User: The target is a GGDEF domain-containing protein from Vibrio fluvialis.

Target sequence: MRISLALIDVDNFKEINDTHGHVVGDDVLERISDIILSTLRSNDKAYRYGGEEILVSLAHCSLTDATTAMERVRANIGEHVFESEDAQLSVTVSIGIAAIEKNDISYRDVIDRADQLLYKAKQSGKNVVLY

Starting minibinder: MDEEELVELYLRLLEEYGSPLAAMLELLAREPEFAEAMARAAAKPQKKVPKLSDEEIFYAIVGVGVEDPELRARLRRLHDRFAEIARAIQRARQ

Co-folded model of the target and the binder:
Amino acid sequence: MRISLALIDVDNFKEINDTHGHVVGDDVLERISDIILSTLRSNDKAYRYGGEEILVSLAHCSLTDATTAMERVRANIGEHVFESEDAQLSVTVSIGIAAIEKNDISYRDVIDRADQLLYKAKQSGKNVVLY
Amino acid sequence: MDEEELVELYLRLLEEYGSPLAAMLELLAREPEFAEAMARAAAKPQKKVPKLSDEEIFYAIVGVGVEDPELRARLRRLHDRFAEIARAIQRARQ
């Protein structure tokens, strides 16, 4: 069985909350969640992980196929116009992807590696998928 | 299968796949009770993105529904046992 995990984090989410309030921030997260689910295949699952991170389980696909799917998620979110009562928002996400490796004992090992890639994505300019 | 039979299967799968996590996942897919739970969980369409604890994330990623506390407890025992075996093997090979 081949599984990849992706960690998705909203870029500049603190700034969204600080500028527009937590109600708008929560709406942004809900809309992002809807976009993710509408983009994923039925075998792929998504979960809130920690505060504003979303974990995606990508079953039965190669790392190349997982990367293609996550690029589609990133693009769909970045192309969406988020609306509040008094403004339109552009929102992006950064994504880190990890597949199971030889020495992995638990899913936490895979999650930690995806988190390292997510961190690198944010340091490299955000709005990117790293794997 | 009883636990010792599952350990023997795990060791064989570990040799075949070369990965502790991959071996455990394959073992779960072959054990009828876990395979049935994984199939039931996969058949449910996802309508929202739920917020889960670290423990809940483990069961969700493995694909086993969390509604059966005896199955969850068995899965946790097997996971802990296989992780212990994997760590012992890695230490012995260093």

All structures and binding outcomes here are computed predictions, not measurements.

The binder's loop residue P50 rests against target Y47 and shares a backbone hydrogen bond with target R48. Which way does predicted affinity move with P50Q?

Expert: Sharply downward, so the starting design remains the incumbent. The variant has no reliably placed complex, which leaves no contacts to explain the loss.

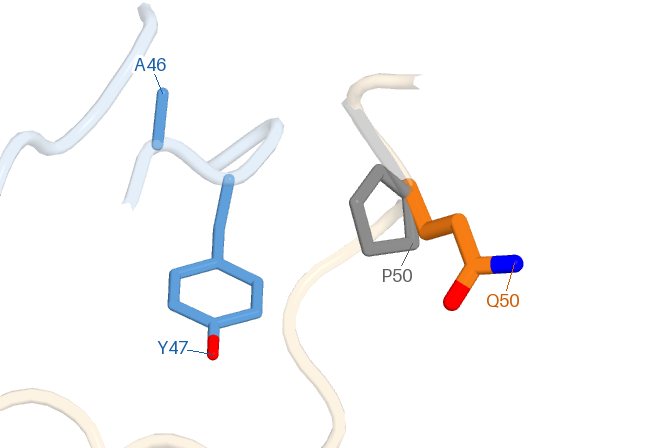
P50Q is shown near target A46 and Y47, with the old side chain gray, the new one orange and target residues blue. In every panel, a dashed line is a polar contact in that particular model; the text counts only contacts that most of the models share.

User: Binder V64 sits in a loop with no consistent target contact. True or false: V64P is predicted to favor binding.

Expert: True, and this variant becomes the incumbent. P64 makes no lasting contact either, so the interface doesn't explain the gain. Proline may stiffen the loop in a useful shape.

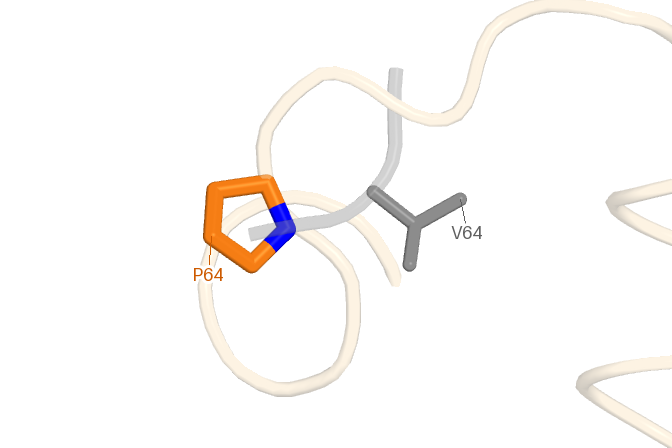
V64P is shown, with no target residue close enough to draw.

User: A41, in binder helix 3, hydrogen-bonds through its backbone to target K45. What's the likely effect of A41G?

Expert: Likely no real change in predicted binding, so it isn't kept. Glycine retains the bond, which needs no side chain, and binder E26 gains a hydrogen bond to the backbone of target M1.

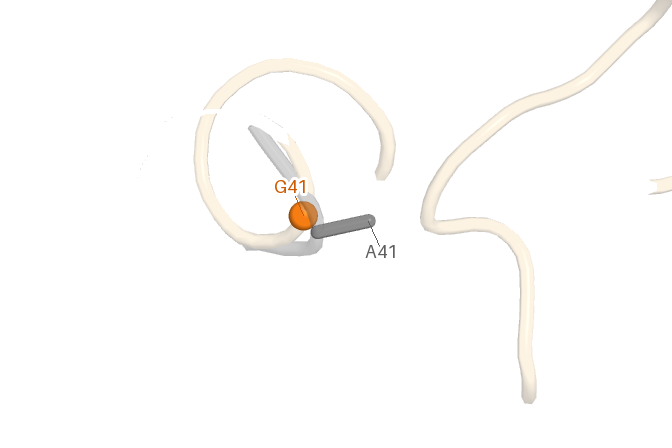
A41G is shown, with no target residue within drawing range.

User: A60, in binder helix 4, lies against target Y47. How does A60V stack up against the incumbent?

Expert: Behind it on predicted binding. V60 still meets Y47, but binder I57 loses touch with target Y47 and L55. The branched valine may crowd a spot better suited to a small side chain.

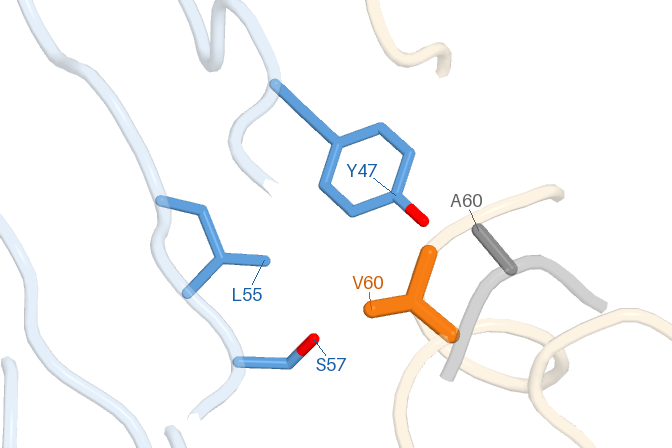
A60V is shown with target Y47, L55 and S57.

User: M24, in binder helix 2, has no regular partner on the target. Would M24Q hurt the binder's grip?

Expert: No, binding is predicted to hold steady, and the incumbent stays. Q24 also lacks a partner, which probably explains the tolerance. Elsewhere, binder E26 bonds to target M1 and binder H79 meets target S106, without evident benefit.

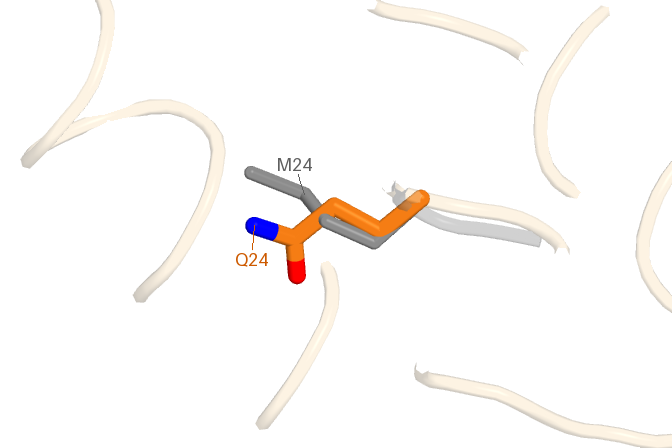
M24Q is shown, with no target residue near enough to include.

User: Binder loop residue Q46 touches target L37 and K45 and hydrogen-bonds to the backbone of target A46. Which direction does affinity move with Q46F?

Expert: Downward, in the prediction. Phenylalanine keeps the L37 and K45 contacts and adds target Y47, but its ring cannot form the hydrogen bond. Extra packing apparently fails to replace that polar anchor.

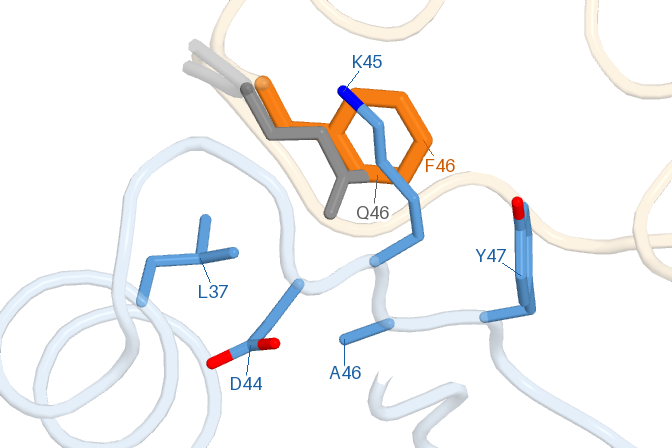
Q46F is shown with target L37, K45, A46 and Y47.

User: I57, in binder helix 4, contacts target Y47, Y49, L55 and Y107. True or false: relative to the incumbent, I57A would favor binding.

Expert: False; modelled binding is about the same, and isoleucine stays. A57 keeps only Y49, while binder L25 reaches target I3 and binder E26 bonds to target M1. Those gains may compensate, or I57 may contribute less than its contacts suggest.

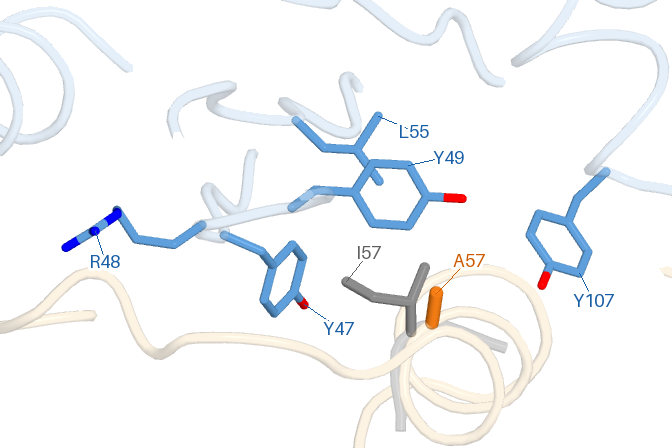
I57A is shown with target Y47, Y49, L55 and Y107.

User: A86, in binder helix 5, sits against target I105. What's the likely effect of A86P?

Expert: A predicted loss in binding. P86 only grazes I105, binder Q90 loses its packing there, and binder S19 slips off target K102, although binder A42 gains a backbone bond to target S42. Proline lacks the amide hydrogen a helix relies on, so it probably distorts this one.

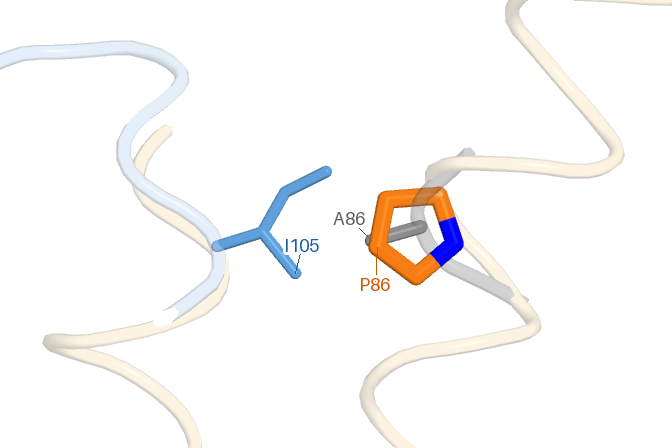
A86P is shown beside target I105.

User: I61, in binder helix 4, touches target L5, L55 and Y107. How does I61F compare with the incumbent?

Expert: It falls behind in computed binding. The ring keeps L5 and Y107 and trades L55 for target I3, I100 and V110. Nearby binder residues gain contacts, but binder I57 loses target Y47, and binder S19 loses its hydrogen bond to target E101. The added bulk seems to disturb the wider fit.

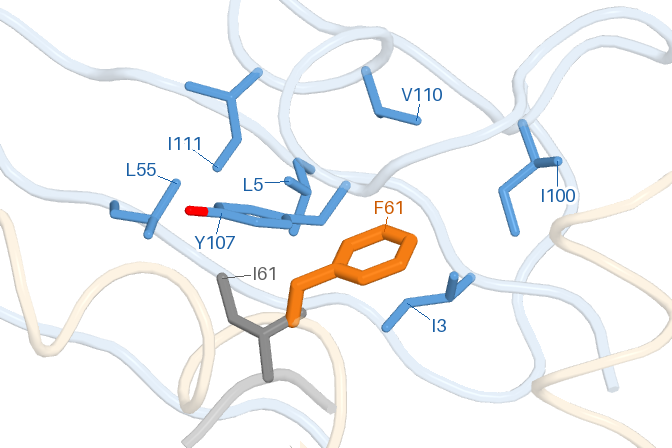
I61F is shown among target I3, L5, L55, I100, Y107 and V110.

User: Binder loop residue V49 nestles among target S33, L37, A46, Y47 and R48. Would V49W hurt the binder's grip?

Expert: Yes, it is predicted to weaken binding greatly. Tryptophan keeps those neighbors and adds target I36 and I54, but binder I57 loses target Y47, and binder I57 and I61 both lose target L55. Accommodating the large ring may lever helix 4 out of place.

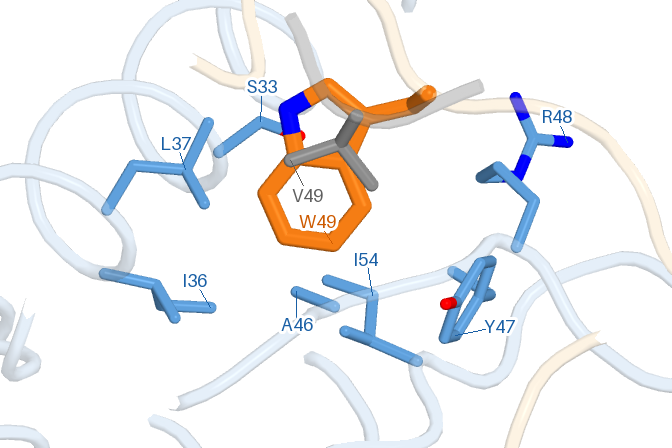
V49W is shown among target S33, I36, L37, Y47 and I54.

User: Binder loop residue L52 leans on target Y47. Which direction does affinity move with L52E?

Expert: Steeply downward, by prediction. E52 leaves Y47 and makes a backbone hydrogen bond to target R108 as the binder shifts position. Binder V49 moves from target S33 and L37 toward target Y49, and binder K44 loses its bond to target K45. A charged side chain probably cannot replace leucine's nonpolar packing against the tyrosine.

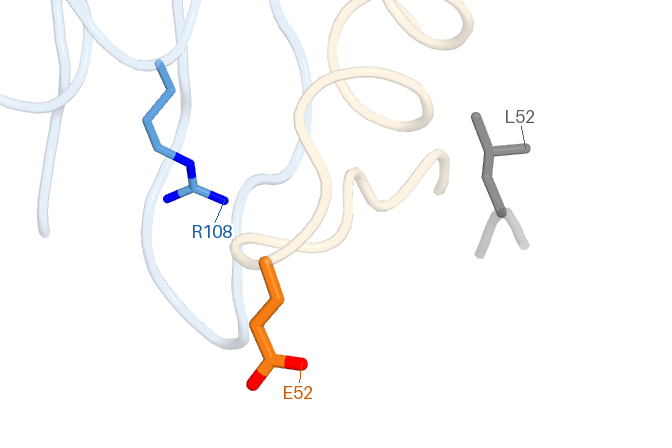
L52E is shown near target R108, with the old binder laid onto the new pose.

User: Back to binder V49, with its contacts to target S33, L37, A46, Y47 and R48. True or false: V49P would favor binding.

Expert: False; it is expected to disfavor binding. Proline keeps all but R48, while binder I57 loses target Y47 and binder I61 loses target L55. Tryptophan costs those helix 4 contacts too, suggesting that valine's shape helps loop and helix sit properly together.

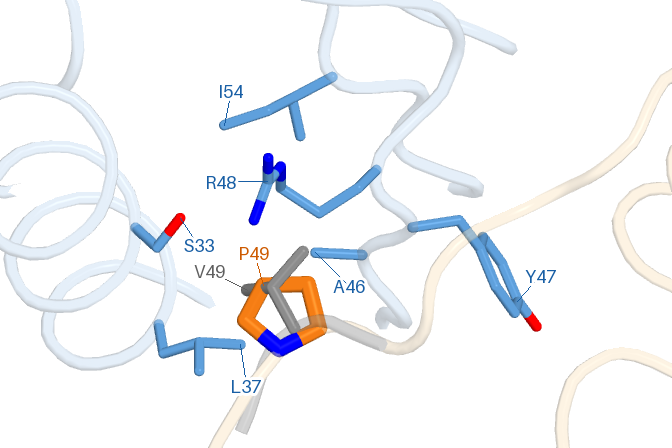
V49P is shown with target S33, L37, A46, Y47 and R48.

User: M38, in binder helix 3, makes no persistent target contact. What's the likely effect of M38R?

Expert: A predicted gain in binding, and it joins V64P in the incumbent. R38 lies against target M1, and binder E26 bonds to the M1 backbone. That bond also appears in level and losing variants, so it is unlikely to be the whole explanation. Arginine's long chain may supply packing while its charged tip stays solvated.

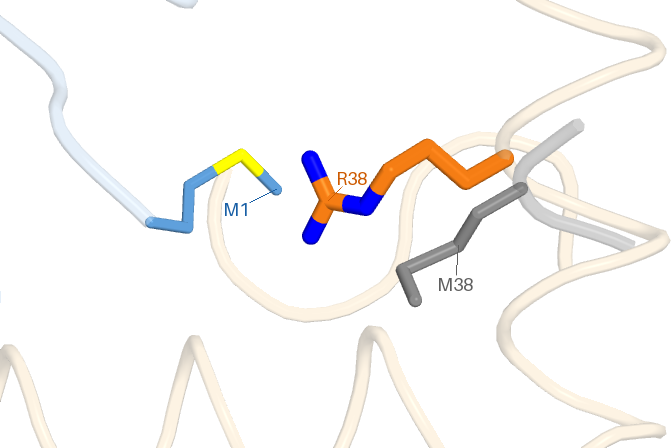
M38R is shown beside target M1.

User: D54, in binder helix 4, forms a salt bridge with target R108. How does D54T stack up against the incumbent?

Expert: Roughly level in predicted binding, so it isn't adopted. Threonine only brushes target Y107 and R108, and binder L21 picks up target I105. The salt bridge seems dispensable, perhaps because water competes for both charges.

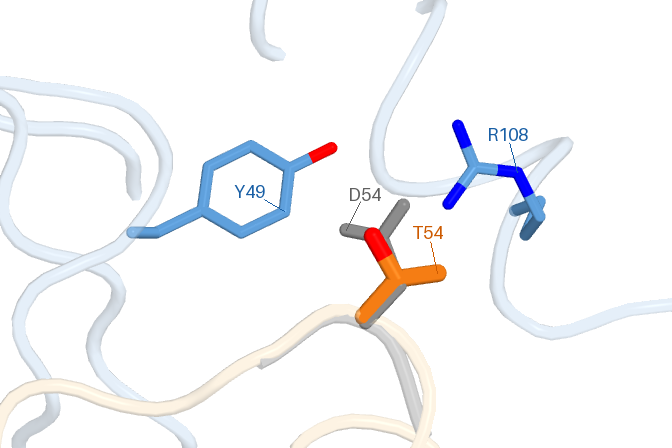
D54T is shown with target Y49 and R108.

User: Binder P50 still touches target Y47 and pairs backbones with target R48. Would P50E hurt the binder's grip?

Expert: No, modelled binding holds steady, and proline stays. Glutamate loses the Y47 contact but keeps the backbone bond, so proline is apparently not essential here. The contacts don't explain why P50Q fares so much worse, though that variant also lacks V64P and M38R.

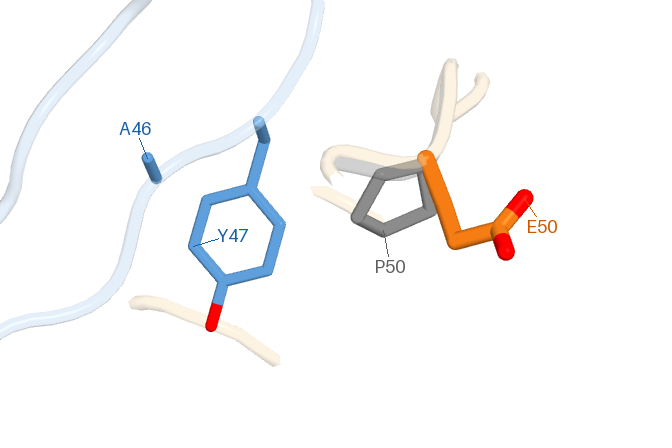
P50E is shown near target A46 and Y47.

User: V62, in binder helix 4, touches target Y107. True or false: V62L would favor binding.

Expert: False; predicted binding is essentially unaffected, and the incumbent stands. Leucine meets the same tyrosine, suggesting that either nonpolar side chain serves.

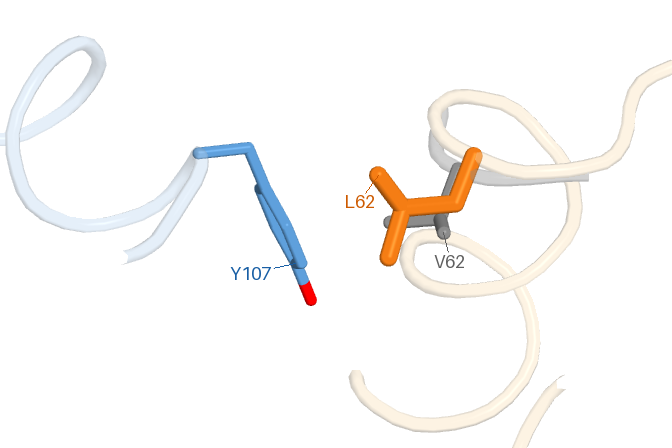
V62L is shown beside target Y107.

User: Which design comes out best overall?

Expert: V64P+M38R, which is predicted to bind far better than the start and has a confidently modelled interface.

Final sequence: MDEEELVELYLRLLEEYGSPLAAMLELLAREPEFAEARARAAAKPQKKVPKLSDEEIFYAIVGPGVEDPELRARLRRLHDRFAEIARAIQRARQ

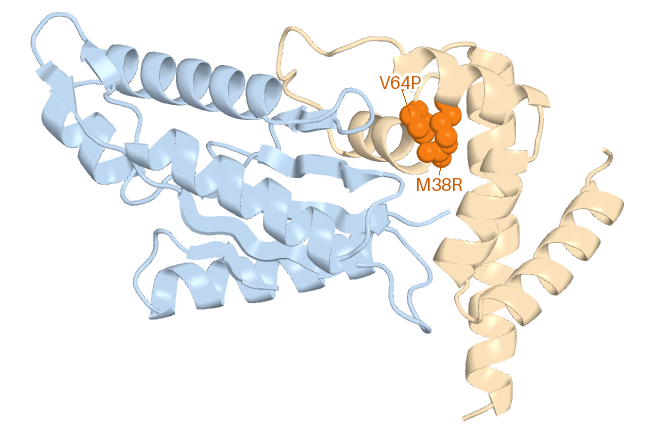
The final complex is shown with the target pale blue, the binder pale orange and the side chains of V64P+M38R as orange spheres.

User: What does this target want from a binder?

Expert: The predictions favor a binder loop running along the target's K45 to R48 strand, with a hydrogen-bonding glutamine at binder position 46, a compact valine at 49, a backbone bond from 50 and a nonpolar leucine at 52. Beside it, binder helix 4 covers target Y47, L55 and Y107, doing better with a small alanine at 60 and an aliphatic isoleucine at 61.

Binder S19, P20 and L21, never varied here, join helix 5 in contacting the target's I100 to S106 loop. The predictions also favor arginine at binder 38, next to target M1, and proline in the loop at 64. Binder positions 24, 41, 54, 57 and 62 tolerate the substitutions tried.

They disfavor extra bulk at binder 49, 60 or 61, phenylalanine at 46, glutamate at 52, and proline at 49 or at 86 in helix 5, as well as glutamine at 50 in the starting design. A larger side chain that touches more of the target can still lower predicted binding when existing contacts are lost along the way.